# Editing a nanobody against a putative polygalacturonase inhibitor

The target is putative polygalacturonase inhibitor 1 from commelinids, possibly just one domain of the protein.

Target sequence: MTKIDLSWNELEFDMTRVVFPRRLTKLDLSHNRIRGRVSKSLMDLNQLKDLNLTYNQLCGEIPTGRAMVSHGAECYLHNKCLCGTPLPPCHKASRS

Starting nanobody (VHH): QVQLVESGGGLVQAGGSLRLSCAASGFTFDIFKVGWYRQAPGKEREFVAAIFVLDGNTYYADSVKGRFTISRDNAKNTVYLQMNSLKPEDTAVYYCAVGLETDDSPTGGFFYWGQGTQVTVSS

A model of the two together, with the target as the first chain:
């Protein structure tokens, strides 16, 4: 049984390419300064029961899949610019 | 809360040996990777060695291969860097670091850093 709780630690790193252990059952990275995209590795975590990514600096489209949606929208809130199911759809890119 | 404490630094003559220790509290190393970096004055921090704790794989910078060995003691929640055949160019502050595995590099994904321990190698 593998659990990661690193919440409330002022962590600052890019999550995009992070690979999580496949037997992970809990991942709480909330209340940090983590940036980048939600890692696609989360799509493969079939044993993950608890996910919390709130209050970070994450941005971009949430990986598509049943595992990502099953945790509900509340675990992705209060980030910089996350979009895509279970959050509202991403907007078409503007000229910026 | 989460802390990394390096120890074992000091002054040693060229050709000598030192063993650095990195002790963790507030978490266990079981699911993380642990690395050593070093920084000499006026230079960029550079990778020295890393151990991926789940599978035990180790990685070394070319400049230290064959001379330095990274290892772990699960019972003490501690990672070691054994430094043999030390050279004056190994003089630096050595930092222990913890991170998560990434799919593109053994040197990425570090997010906790210790305060550092000075290693000085005299000629």
């Amino acid at each position: 049984m593998t659990k990661i709780d690193l919440s409330w630690n002022e962590l600052e790193f890019d999550m995009t390419r992070v690979v999580f252990p496949r037997r992970l059952t809990k991942l709480d990275l909330s209340h940090n300064r983590i940036r980048g995209r939600v890692s696609k590795s989360l799509m493969d975590l079939n044993q993950l029961k608890d996910l919390n990514l709130t209050y970070n600096q994450l941005c971009g489209e949430i990986p598509t899949g049943r595992a990502m949606v099953s945790h509900g929208a509340e675990c992705y809130l209060h980030n910089k610019c996350l979009c895509g199911t279970p959050l509202p759809p991403c907007h078409k890119a503007s000229r910026s | 809360q989460v802390q990394l404490v390096e120890s074992g630094g000091g002054l040693v003559q060229a050709g000598g040996s030192l063993r650095l220790s990195c002790a963790a509290s507030g978490f266990t190393f079981d699911i993380f990777k642990v690395g050593w970096y070093r920084q000499a004055p006026g230079k960029e921090r550079e990778f020295v060695a890393a151990i991926f704790v789940l599978d035990g794989n180790t990685y070394y910078a070319d400049s230290v291969k064959g001379r330095f060995t990274i290892s772990r003691d699960n019972a003490k929640n501690t990672v070691y860097l054994q430094m043999n055949s030390l050279k004056p160019e190994d003089t630096a502050v050595y930092y222990c670091a913890v991170g998560l595995e990434t799919d593109d590099s053994p040197t990425g994904g570090f997010f906790y850093w210790g305060q550092g321990t000075q290693v000085t190698v005299s000629s």

Residues are numbered sequentially along each chain, not by an antibody scheme. Every structure and binding effect here is computed, not measured.

The site is a largely hydrophobic patch formed by the target's T2–I4 strand and nearby loop residues, including L6, L11, F13 and R17–P21. The binder's CDR1 lies against the strand and L6, CDR2 reaches target P21, and CDR3 runs along target R17–V19 while also covering L11 and F13.

## 1. I31L

The I31L mutant is expected to bind the target more tightly than the starting design. In CDR1, I31 rests on target T2 and I4. Leucine keeps both and reaches target P21, while the binder's neighboring F32 picks up I4. Moving the branch one carbon outward seems to fit this surface better, and the mutant becomes the running best.

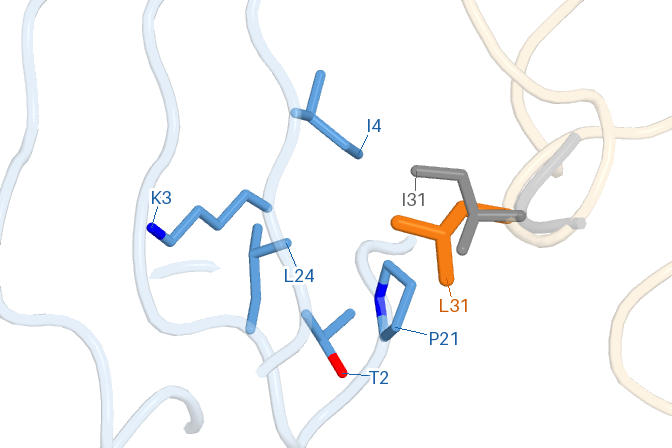
I31L near target T2, I4 and P21, with the old side chain gray, the new one orange and target residues blue. Each close-up shows one of several predicted models, with close polar atoms joined by dashes; only those that persist from model to model count as bonds in the text.

## 2. F111L

The F111L mutant is predicted to bind far less avidly than the running best. In CDR3, F111 covers target L6, L11 and F13; with leucine, the complex cannot be modelled reliably. A smaller aliphatic group probably cannot span that cluster as the ring does. F111 stays.

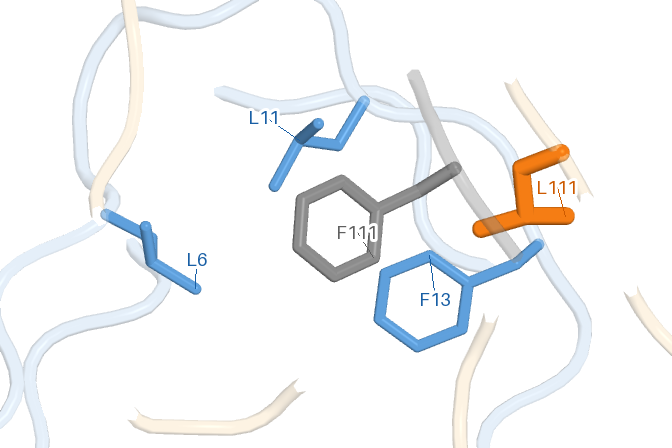
F111L with target L6, L11 and F13.

## 3. L31F

The predicted effect of L31F is to reduce binding. Phenylalanine still meets target T2 and P21 but gives up leucine's contact with I4. The rigid ring may sit less comfortably against the strand, so L31 is kept.

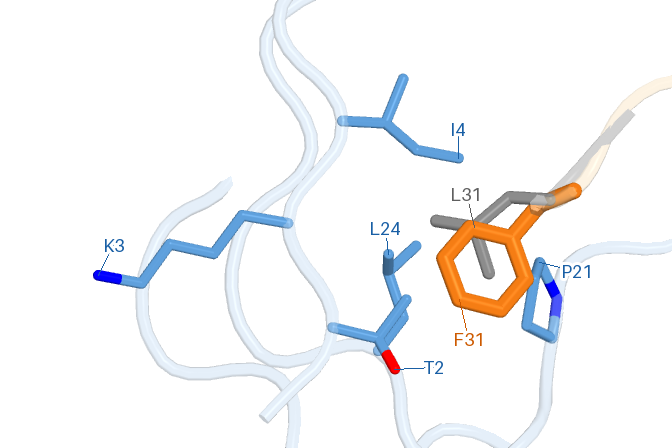
L31F with target T2, I4 and P21.

## 4. D103G

Swapped into the running best, D103G severely impairs predicted binding. In CDR3, D103 lies against target R17, holding it through a salt bridge and a main-chain hydrogen bond. The glycine mutant has no dependable pose, plausibly because it removes the charge and loosens the loop. D103 remains.

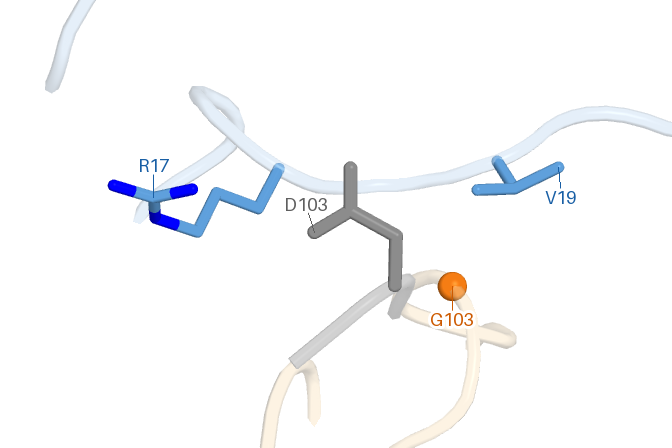
D103G with target R17 and V19.

## 5. L100Q and D103G

Together, L100Q and D103G in CDR3 strongly disfavor modelled binding. L100 normally sits on target F13 and V18, an unpromising place for a polar amide, and no convincing complex emerges. But D103G alone already does this, so glutamine's effect cannot be read. Neither edit is kept.

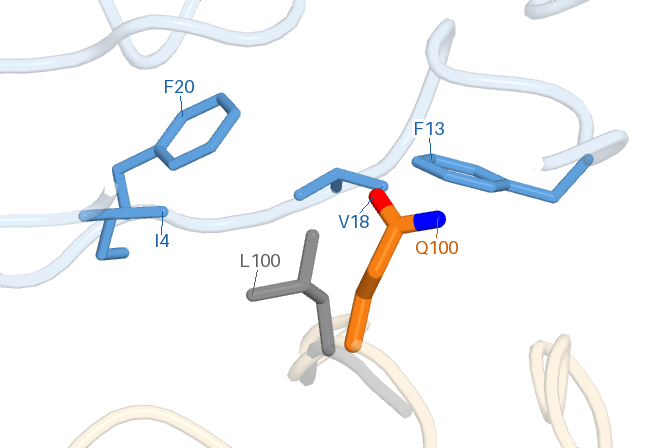
L100Q, with the mutant laid onto the earlier design's pose, beside target F13, V18 and F20.

## 6. F111H

The F111H mutation badly compromises predicted affinity. Where phenylalanine covers target L6, L11 and F13, histidine leaves the binder's placement uncertain. It is aromatic but smaller and more polar, suggesting that a ring alone is not enough. The edit is dropped.

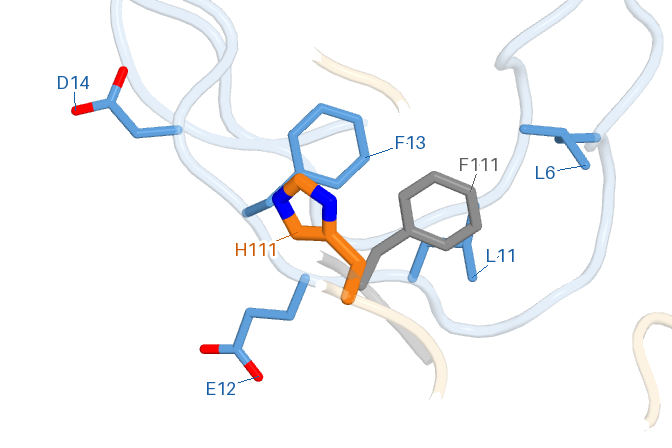
F111H, with the mutant laid onto the earlier design's pose, beside target L6, L11 and F13.

## 7. L54Y

The L54Y mutant is expected to bind about as tightly as the running best. In CDR2, L54 only grazes target P21, and tyrosine finds no lasting partner, though the binder's D103 picks up target V19. There seems little to lose at this edge, and the running best is unchanged.

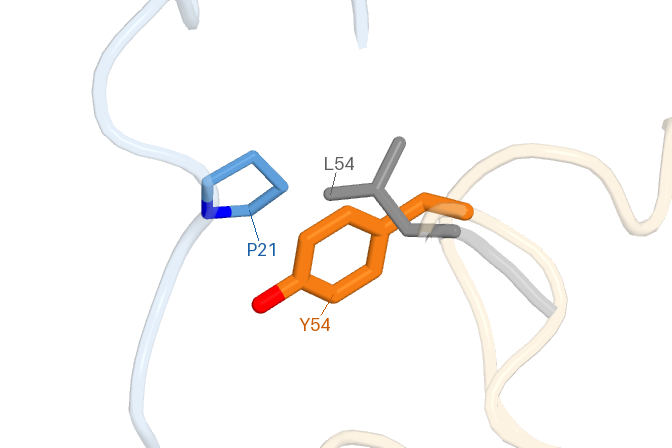
L54Y with target P21.

## 8. F32L

The F32L mutant is predicted to bind more avidly than the running best. In CDR1, F32 touches target I4 and L6, whereas leucine keeps only L6. The gains lie elsewhere: the binder's L54 and D103 meet target V19, and its L100 reaches target F20. The smaller side chain may let the other loops settle closer. This mutant becomes the running best.

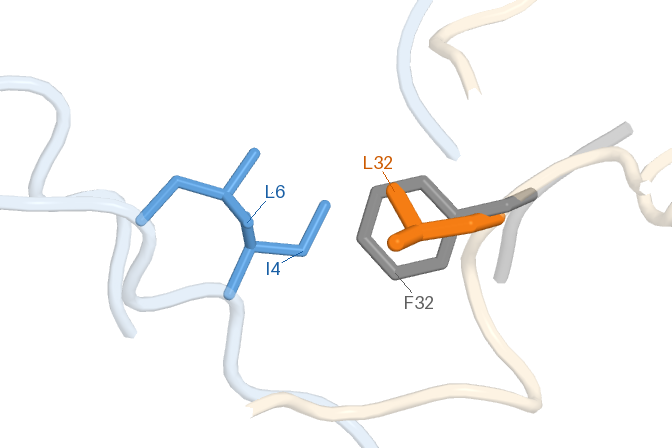
F32L with target I4 and L6.

## 9. D103G with L32 in place

What D103G does to predicted binding in this background is reduce it sharply. Glycine preserves the main-chain hydrogen bond to target R17 but loses the salt bridge and the packing against R17 and V19. That points to the aspartate side chain as the valuable part, and it is retained.

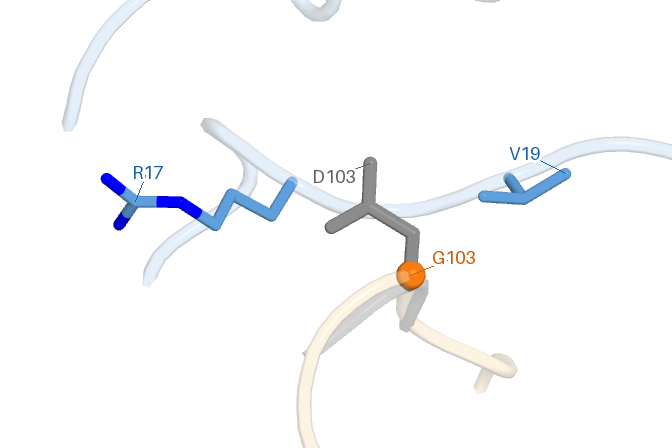
D103G beside target R17 and V19.

## 10. E101D

Introduced into the running best, E101D greatly impairs computed binding. In CDR3, E101's only steady link is a main-chain hydrogen bond to target V19, yet the aspartate mutant has no reliable pose. The contacts do not explain this; perhaps aspartate disturbs the loop's conformation. E101 stays.

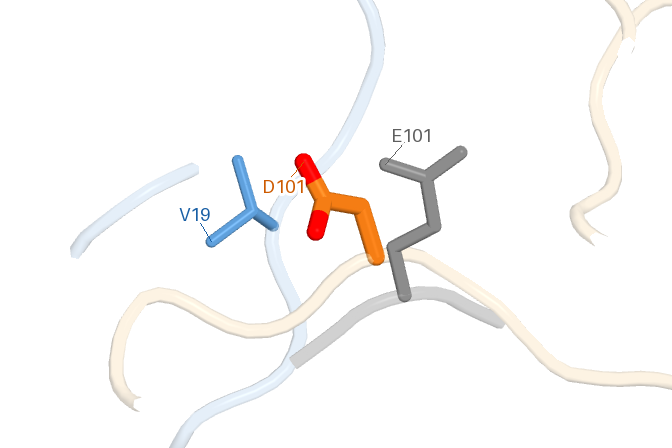
E101D with target V19.

## 11. L31F with L32 in place

Here L31F disfavors predicted binding. L31 now lies along target T2, K3 and I4, and phenylalanine loses K3. Since the ring loses a different strand contact in mutant 3, overall shape is a likelier cause than any one partner. Leucine is kept.

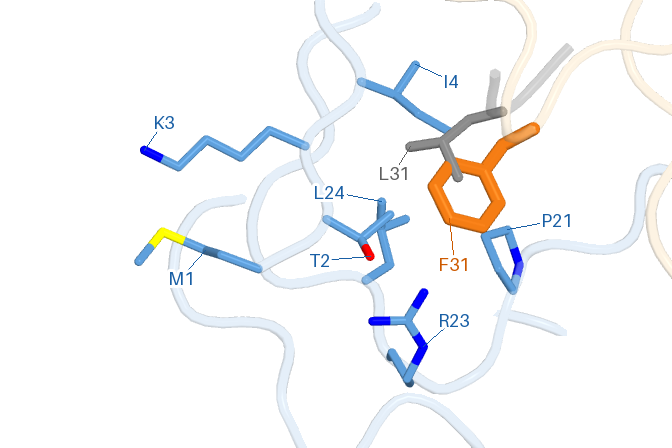
L31F with target T2, K3 and I4.

## 12. L54H

The L54H mutation leaves predicted affinity about the same. L54 by now touches target V19, F20 and P21, and histidine holds none of them. The binder's L31 also loses target K3, and its L100 loses target F20. These contacts apparently contribute little, and the running best stands.

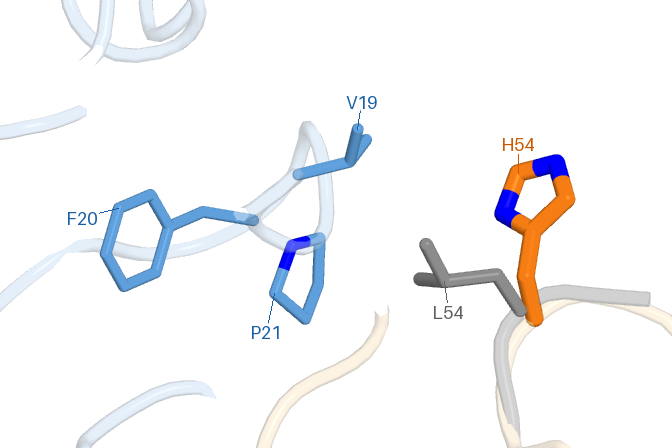
L54H with target V19, F20 and P21.

## 13. F111I

The F111I mutant is expected to bind more weakly than the running best. Isoleucine retains target F13 but lets go of L6 and L11. The binder's L54 also slips off target V19 and P21, and its L100 off F20. As with leucine, hydrophobicity without the ring's breadth seems insufficient, so F111 remains.

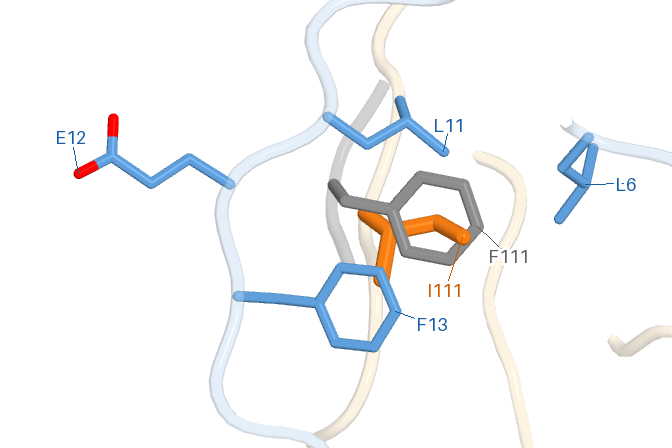
F111I with target L6, L11 and F13.

## 14. T28I and D103N

The mutant carrying T28I and D103N is predicted to bind far less avidly than the running best. T28 in CDR1 touches target M1, D103 pairs with target R17, and with both changed no trustworthy pose is found. Losing the salt bridge would fit the glycine results, but neither edit is tested alone. Both are discarded.

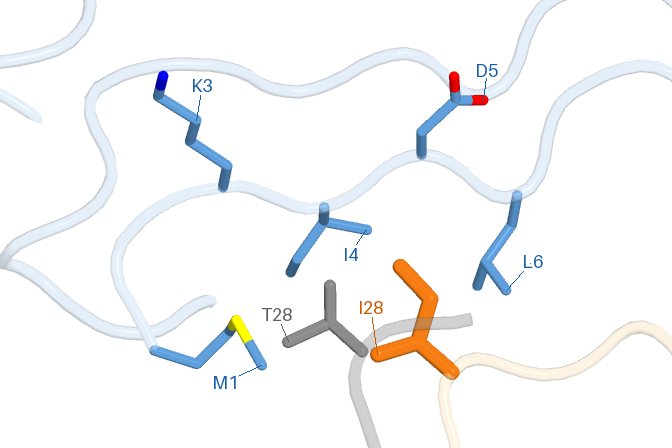
T28I near target M1, K3 and I4.

## 15. L100F

The modelled effect of L100F is to improve binding. L100 contacts target F13, V18 and F20; phenylalanine keeps these and extends to L6 and L29. The larger ring appears to fill hydrophobic space that leucine leaves open. This mutant becomes the running best.

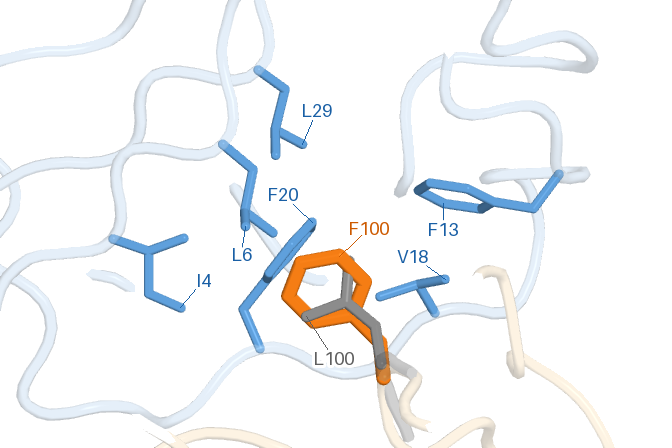
L100F with target L6, F13, V18, F20 and L29.

## 16. P106G

Swapped into the running best, P106G impairs predicted binding. Neither residue at this CDR3 position makes steady contact with the target. The binder's F100 gains target I4 while its F27 loses target L6, which explains little. Proline may help by stiffening the loop, and it stays.

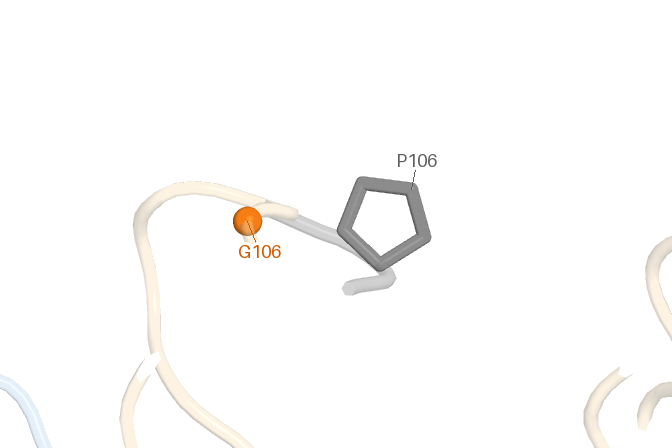
P106G, with the old binder laid onto the new pose and no target residue close enough to draw.

## 17. L32F and Y112V

Combined, L32F in CDR1 and Y112V in CDR3 favor predicted binding. L32 has by now lost steady contact, and phenylalanine regains target I4 and L6. Y112 only brushes target L11, and valine makes no lasting contact. The binder's F100 gains target I4, while its D30 and L31 leave target M1 and L31 also leaves P21.

The ring at 32 may suit the interface better now that F100 is present, but neither edit can be credited separately. Both are carried forward.

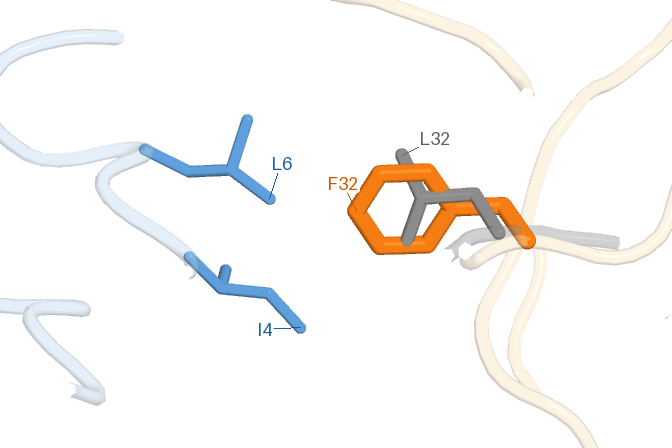
L32F with target I4 and L6.

## The final design

Mutant 17 is the best overall, with a confidently modelled interface and far better predicted binding than the start. Its net edits are I31L, L100F and Y112V, since position 32 has returned to phenylalanine.

Final sequence: QVQLVESGGGLVQAGGSLRLSCAASGFTFDLFKVGWYRQAPGKEREFVAAIFVLDGNTYYADSVKGRFTISRDNAKNTVYLQMNSLKPEDTAVYYCAVGFETDDSPTGGFFVWGQGTQVTVSS

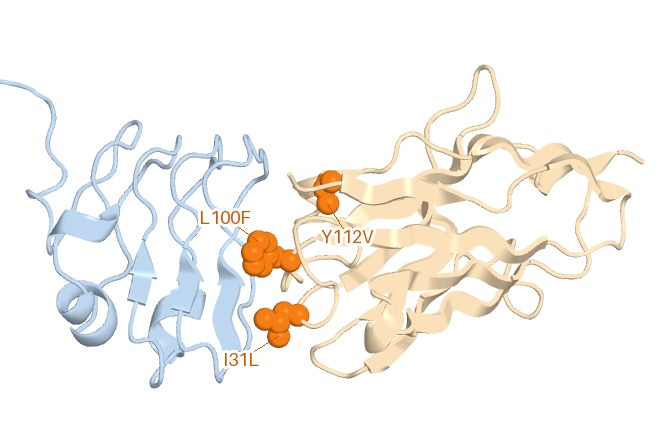
The whole final complex, with the target pale blue, the binder pale orange and side chains that differ from the start as orange spheres.

## What this target wants

The predictions favor broad, nonpolar rings in CDR3: F100 against target I4, L6, F13, V18, F20 and L29, and F111 across target L6, L11 and F13. Beside them, they favor D103 paired with target R17, and E101 with its main chain bonded to target V19.

In CDR1, the models prefer leucine at 31 to isoleucine or phenylalanine along the target strand. Position 32 appears to depend on context, with leucine favored alongside L100 and Y112, and phenylalanine in the final combination with F100 and V112. Position 54 tolerates tyrosine or histidine without benefit.

The predictions argue against smaller or more polar residues at 111, removing the acidic side chain at 103, shortening E101 to aspartate, and replacing P106 with glycine.